The target was a bacterial DUF1428 domain-containing protein.

Target sequence: MVIVDITVVPVSTERKAAYLDFSKRMAEVYRDHGAISVVDYWQSSDAADQGDFHADGASYESGELKSIAELAGTNAEESVVVTVTTWPSREARDRGTAAVTSDPRVLETLDEDPVFDGGRVIGDSFEIAMSVQQEE

Starting nanobody, numbered sequentially along the chain: QLQLVESGGGLVQAGGSMRLSCAASGFLLILGMGWHRQAPGKQRELVAKIADDDTGYDDSVKGRFTISRDNTKNTVYLQMNSLKVEDTAVYYCAALGLSNVKIATYWGQGTQVTVSS

Backbone model:
């Protein structure tokens, strides 16, 4: 069963290039340890109103509608980044993740100027429940 | 919840000593811990790190600063001796660890260290 790890991370918008460089280097580590793919999705600049499409005249109580930015806790100078890491199985994911924790390329990131704060990461593992794809 | 709690900062005279502490809680796995600092107008930089028994130091602090850990706790210390005015900065505890599905660096709130001449 394919396993997908999904994370939601606040990142300073002015640090986008530095984040993507970091993320690309880490993606290589994950792929070397058995991940099928690693994809970053950067929040669209027009995403601010996407949670507000509602019938005309409808009203909502404070806090009834939530955005991805509210869930991530971003401020006006931050963007949401969603990362999707795909594994061929739970066993491959567990072995690969463990191997990543011992990789010198990961340990070296402690030396670097940070591009995001791990304490603000939200995420979980998912199984594919339904998928419809066009034939390649 | 995941926490890094720093303590021990403050004002000290040049030539003096100070010890910083950082306690980590809520982590599934910690790969390494360290201290970074950020002086006014400068980028944050690594000061000292420890992973297992291996330690590393920035050249500017070698021989004056010592990082250590309590083997029974997820707590690290930075002993700072022969302090100089140039050591004035906000000191941040850092932990490289796993708390959910992502390995990342986690940061404390920072503690101010001010060295007066």
């Amino acid at each position: 069963m394919v396993i997908v790890d999904i994370t939601v991370v606040p990142v300073s918008t002015e640090r986008k290039a530095a984040y993507l460089d970091f993320s690309k280097r880490m993606a290589e580590v994950y792929r070397d340890h058995g991940a099928i793919s690693v994809v970053d999705y950067w929040q669209s600049s027009d995403a601010a109103d996407q949670g507000d499409f509602h019938a005309d005249g409808a009203s909502y109580e404070s806090g009834e509608l939530k955005s991805i930015a509210e869930l991530a806790g971003t401020n006006a100078e931050e963007s949401v980044v969603v990362t999707v890491t795909t594994w061929p199985s739970r066993e491959a994911r567990d072995r690969g993740t463990a191997a990543v924790t011992s990789d010198p390329r990961v340990l070296e990131t402690l030396d670097e100027d940070p591009v995001f704060d791990g304490g603000r990461v939200i995420g979980d593992s998912f199984e594919i429940a339904m998928s419809v794809q066009q034939e390649e | 919840q995941l926490q890094l709690v720093e303590s021990g900062g403050g004002l000290v005279q040049a030539g003096g000593s100070m010890r910083l502490s950082c306690a980590a809680s809520g982590f599934l796995l910690i790969l390494g811990m360290g201290w970074h600092r950020q002086a006014p107008g400068k980028q944050r930089e690594l000061v000292a790190k420890i992973a297992d028994d291996d330690t590393g130091y920035d050249d500017s602090v070698k021989g004056r600063f010592t990082i250590s850990r309590d083997n029974t706790k997820n707590t690290v210390y930075l002993q700072m001796n022969s302090l100089k005015v140039e050591d004035t900065a906000v000191y941040y505890c850092a932990a490289l660890g796993l708390s959910n599905v992502k390995i990342a660096t986690y940061w404390g709130q920072g503690t101010q260290v001010t060295v007066s001449s």

All structures and binding effects described here were computed, and none was measured.

## Round 1: position 51

The mutation of A to I at position 51, in the binder's CDR2, was predicted to boost binding greatly. Alanine had made no steady contact with the target, whereas isoleucine reached L107 on a target helix. The longer hydrophobic side chain probably helped by covering nonpolar surface that a methyl group could not reach. Binder W107 also gained contact with target F116, and this variant became the incumbent, the best design so far.

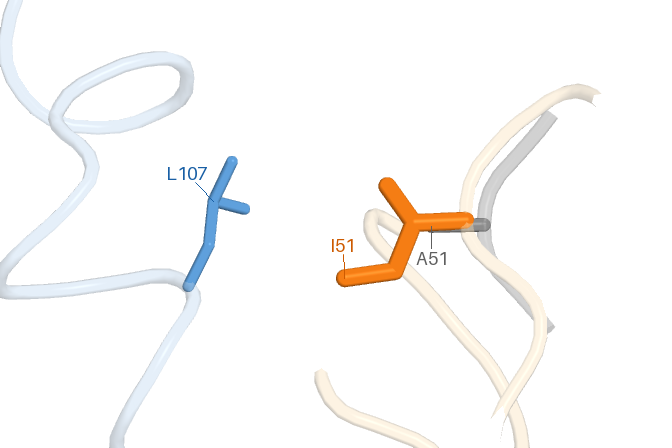
A to I at position 51 beside target L107, with the old side chain gray, the new one orange and the target blue. Each close-up shows one of several predicted models, with close polar atoms joined by dashes; the discussion ignores those that don't recur across predictions.

## Round 2: position 96

Changing L to Y at position 96, in CDR3, was expected to give a much weaker binder than the incumbent. Leucine had nestled against target V106, L107 and L110, but tyrosine kept only L110. Despite new contacts elsewhere in CDR3, binder H36 lost its hydrogen bond to the target L110 backbone, and binder L46 and K49 stopped packing against target D111. The rigid ring seemed a poor fit for this aliphatic patch.

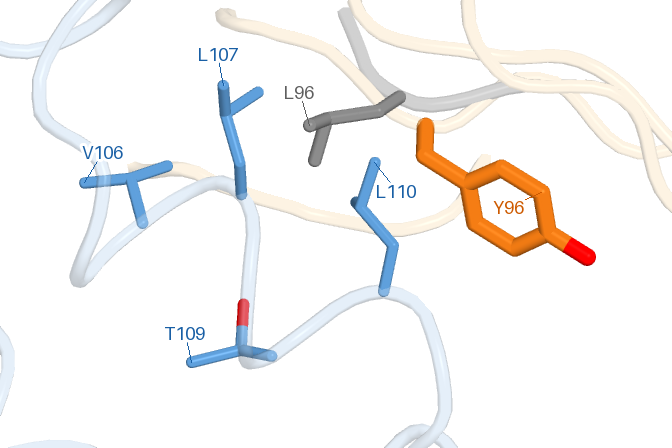
L to Y at position 96, with target V106, L107, T109 and L110.

## Round 3: position 102

With K to G at position 102, in CDR3, predicted binding was about the same, and the incumbent stayed. Lysine had lain against target T7, V9, F116 and V121, while glycine made no steady contact. Neighboring binder V101 traded target D5 and D124 for V121 and I122. Either such shifts compensated, or lysine had contributed little despite its contacts.

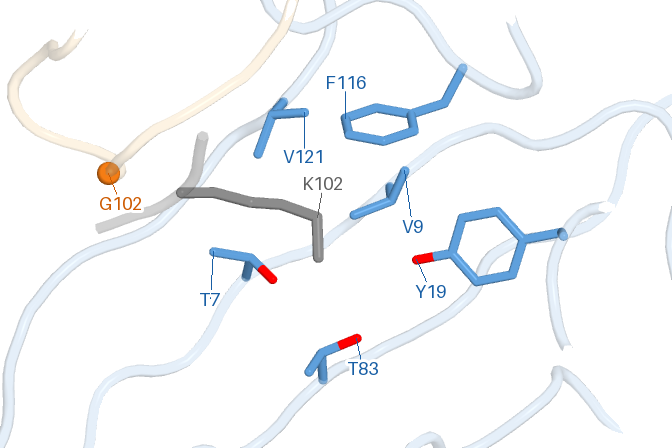
K to G at position 102, with target T7, V9, F116 and V121.

## Round 4: position 32

The CDR1 mutation of G to K at position 32 was predicted to diminish binding sharply. Glycine had only grazed target L110. Lysine packed against it, hydrogen-bonded to the target L107 backbone and formed a salt bridge with target D111, while binder W107 lost target F116. The new interactions looked attractive, but fitting a long, charged side chain here may have cost more than they returned.

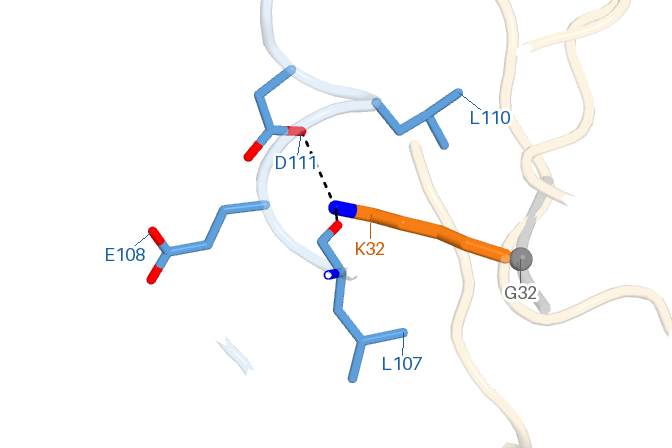
G to K at position 32, with target L107, E108, L110 and D111.

## Round 5: position 32

Mutating G to A at position 32 left predicted binding essentially unchanged. Like glycine, alanine only brushed target L110, and binder L31 lost contact with target L107. There appeared to be room for a methyl group but no reward for it, and the incumbent kept glycine.

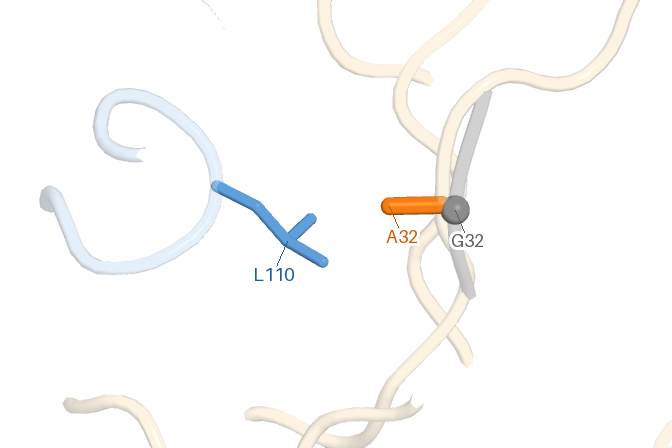
G to A at position 32, with target L110.

## Round 6: position 34

A much weaker binder was expected from G to N at position 34, in CDR1. Where glycine had scarcely met target L110, asparagine packed against it and hydrogen-bonded to its backbone. However, binder H36 lost its own bond to that backbone, binder L96 lost target L107, and binder W107 lost target F116. The amide may have made its bond at the expense of its neighbors' fit.

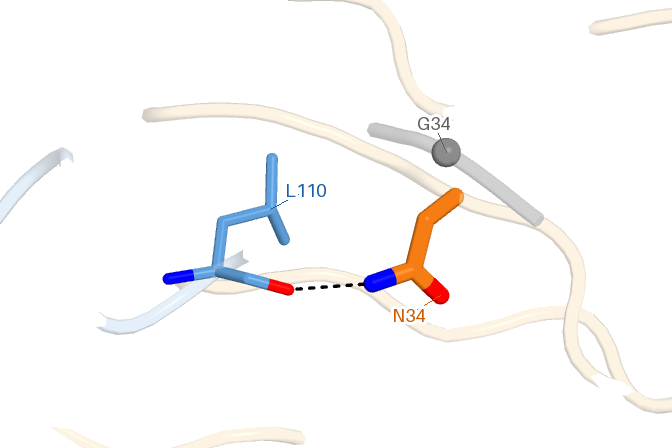
G to N at position 34, with target L110.

## Round 7: positions 103 and 105

Two CDR3 mutations, I to V at position 103 and T to V at position 105, together made little difference to predicted binding and were not kept. The shorter binder V103 retained target V106 but gave up V100 and T101. Binder V105, like threonine, touched target P114 and hydrogen-bonded to target G118. That bond joined two backbones, so it needed no side-chain hydroxyl.

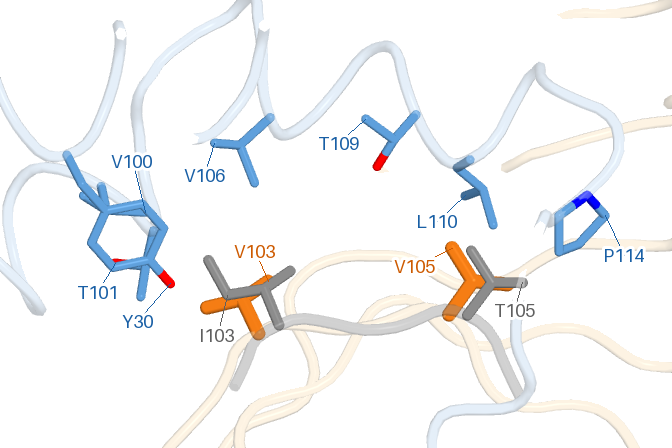
I to V at position 103 and T to V at position 105, with target V100, T101, V106 and P114.

## Round 8: position 102

Changing K to R at position 102 was predicted to boost binding. Arginine kept lysine's packing against target T7 and F116, gave up V9 and V121, and hydrogen-bonded to target T7, Y19 and T83. Its guanidinium group can donate bonds in several directions, which probably suited these hydroxyls better than either lysine or glycine had. Binder N100 also gained a bond to the target V121 backbone. R102 joined I51 in the incumbent.

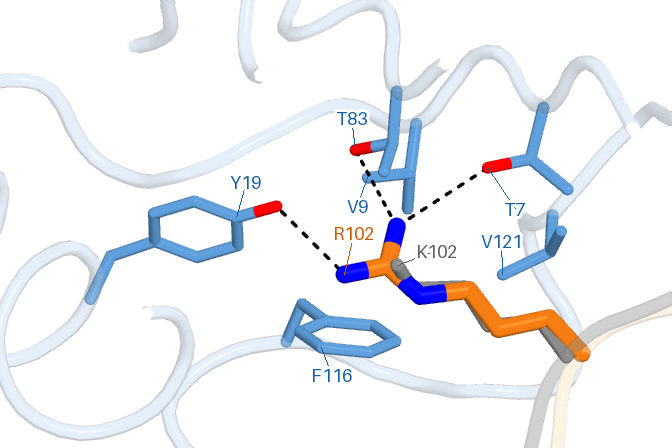
K to R at position 102, with target T7, Y19, T83 and F116.

## Round 9: positions 34 and 106

Pairing G to A at position 34 with Y to D at position 106, in CDR3, was predicted to diminish binding severely. Alanine pressed on target L110, which glycine had only skimmed. Tyrosine had covered target G118 and G119, whereas aspartate lost that packing and placed a negative charge near target D117. Repulsion, crowding at position 34 or both could have been responsible.

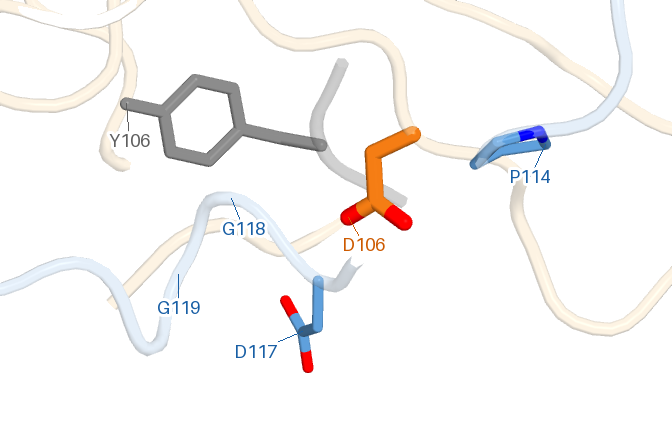
Y to D at position 106, with target P114, D117, G118 and G119.

## Round 10: positions 31 and 32

The variant with L to I at position 31 and G to V at position 32 was expected to be a far weaker binder. In CDR1, isoleucine kept leucine's contact with target T101 but not L107. Valine packed against target L110, while binder L96 lost that same contact. The branched valine may have intruded on existing packing, though neither mutation was tried alone.

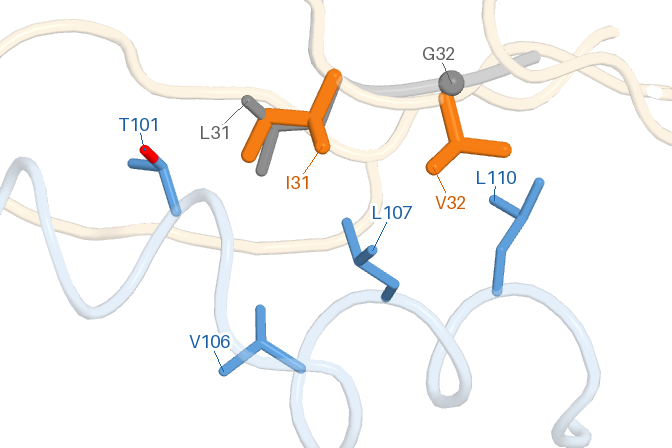
L to I at position 31 and G to V at position 32, with target T101, L107 and L110.

## Round 11: position 106

Predicted binding held roughly level after Y to N at position 106, so the incumbent stood. Asparagine replaced the ring's packing against target G118 and G119 with hydrogen bonds to target D117 and the G118 backbone, and binder L2 came to rest on both glycines. An aromatic ring was apparently not essential here.

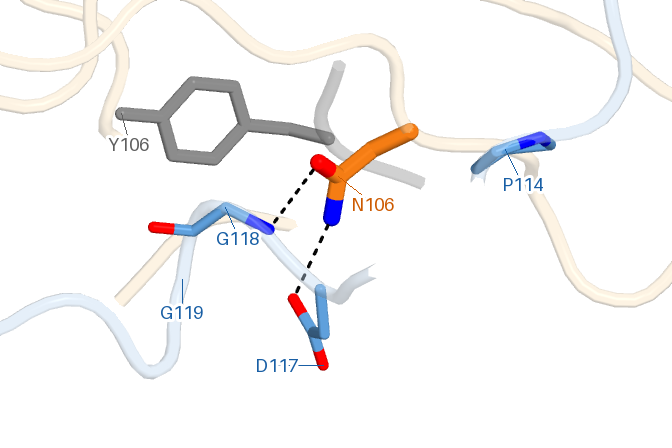
Y to N at position 106, with target D117, G118 and G119.

## Round 12: positions 32 and 94

Together, G to K at position 32 and A to S at position 94, in CDR3, were predicted to diminish binding greatly. Both original residues had lightly touched target L110. Serine lost that touch, while lysine packed against L110 and bonded to its backbone, and binder H36 lost its bond there. Lysine was the likelier cause, given round 4, but serine's share remained unknown.

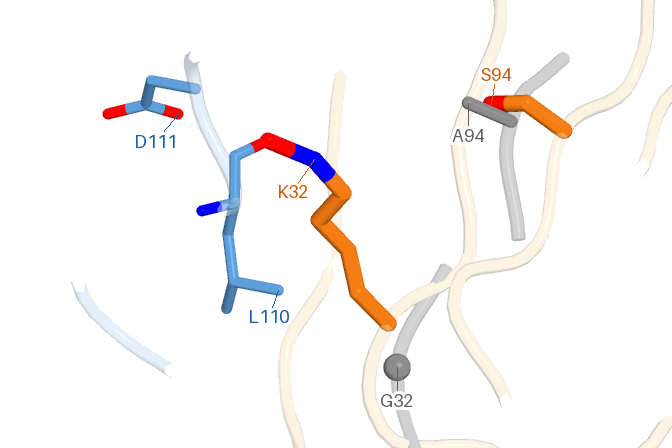
G to K at position 32 and A to S at position 94, with target L110 and D111.

## Round 13: positions 97 and 106

Combining G to A at position 97 with Y to F at position 106 was expected to yield a stronger binder. The contacts did not explain why: binder position 97 had no steady partner before or after, phenylalanine covered target G118 and G119 as tyrosine had, and binder L29 lost target T101. Alanine might have stiffened CDR3, but neither mutation could be credited separately. Both entered the incumbent.

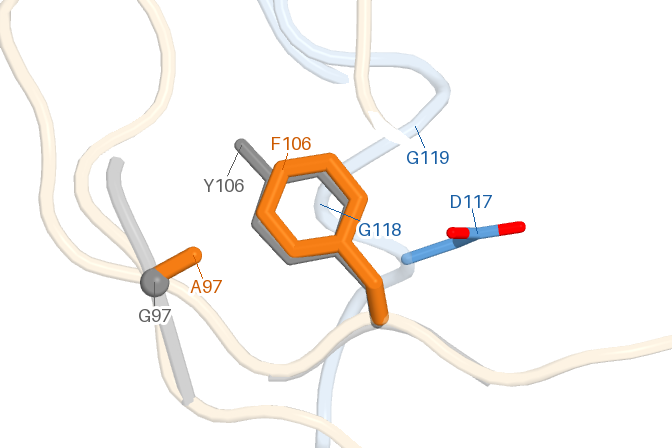
G to A at position 97 and Y to F at position 106, with target D117, G118 and G119.

## Round 14: positions 31 and 105

The mutations L to N at position 31 and T to Y at position 105 were jointly predicted to diminish binding steeply. Asparagine kept leucine's contact with target T101 and added a bond to its backbone. Tyrosine preserved threonine's interactions with target P114 and G118, reached target F22 and T109, and hydrogen-bonded to T109. Only binder R44's contact with target P114 disappeared, so the contacts left the size of the loss unexplained.

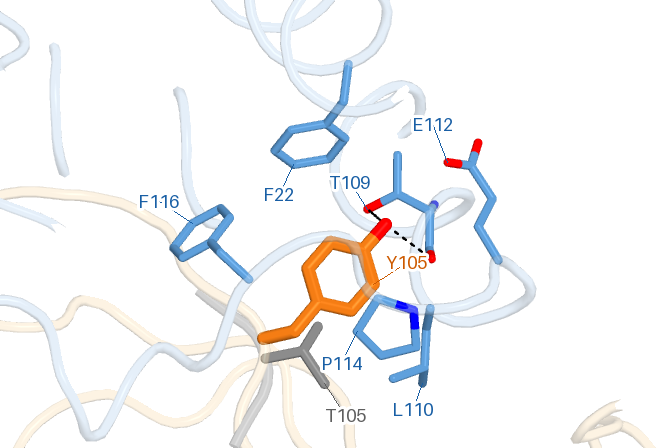
T to Y at position 105, with target F22, T109 and P114.

## Round 15: position 32

With G to N at position 32, the design was expected to be a much weaker binder. Asparagine exchanged glycine's faint touch on target L110 for packing against target L107. It formed no hydrogen bond to the target, so its bulk and the cost of stripping water from its amide may both have counted against it.

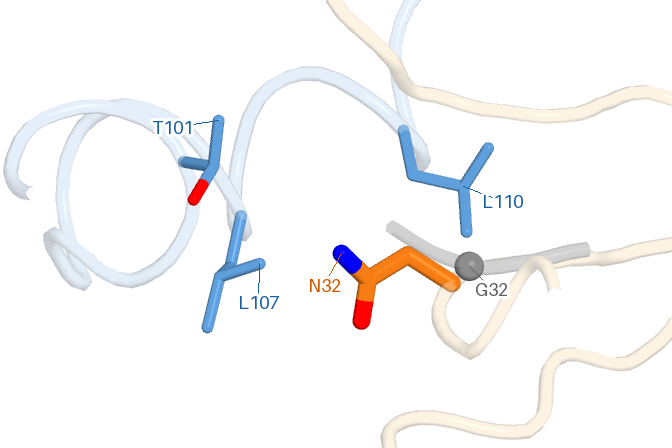
G to N at position 32, with target T101, L107 and L110.

## Round 16: position 32

Mutating G to L at position 32 was predicted to diminish binding by a wide margin. Unlike glycine, leucine packed against both target L107 and L110, but binder K49 lost its salt bridge to target D111. Since charged, polar and hydrophobic replacements had all fared badly while alanine was tolerated, size was the most plausible constraint.

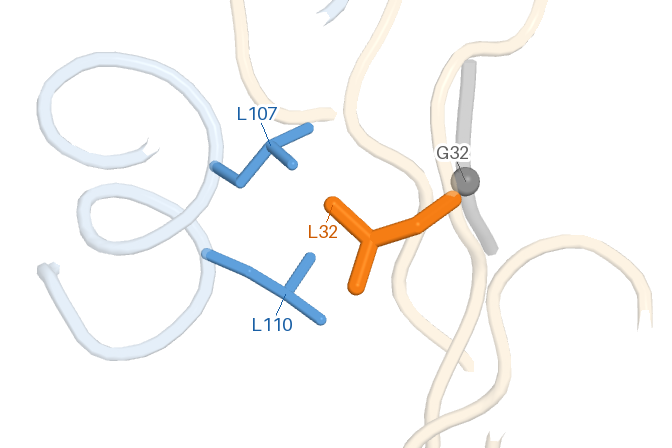
G to L at position 32, with target L107 and L110.

## The resulting design

The best design overall was the incumbent from round 13, expected to be a far stronger binder than the start, with a confidently predicted interface. It carried A to I at position 51, G to A at position 97, K to R at position 102 and Y to F at position 106.

Final sequence: QLQLVESGGGLVQAGGSMRLSCAASGFLLILGMGWHRQAPGKQRELVAKIIDDDTGYDDSVKGRFTISRDNTKNTVYLQMNSLKVEDTAVYYCAALALSNVRIATFWGQGTQVTVSS

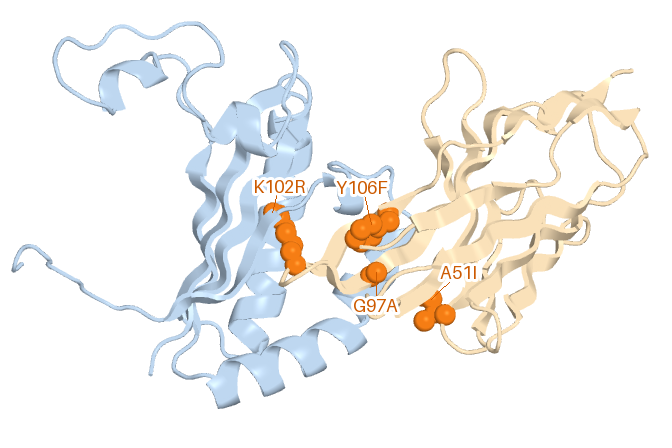
The whole final complex, with the target pale blue, the binder pale orange and side chains that differ from the start as orange spheres.

The predictions favored aliphatic side chains against the target's helical patch: binder I51 on target L107, and binder L96 on target V106, L107 and L110, with binder L31 and I103 alongside at target T101. They preferred arginine at binder position 102, facing the hydroxyls of target T7, Y19 and T83. Around these, the best model retained binder K49's salt bridge to target D111, bonds from binder H36 and T105 to the target backbone, and binder W107 against target P114 and F116. Binder position 106 accepted uncharged residues, with phenylalanine favored in combination with A97.

On the binder, the predictions argued against residues larger than alanine at position 32, asparagine at 34 and tyrosine at 96. Aspartate at 106, asparagine at 31 and tyrosine at 105 were suspect, though tried only in pairs. Above all, the predictions favored keeping binder positions 32 and 34 small beside target L110, even when a larger side chain offered more contacts.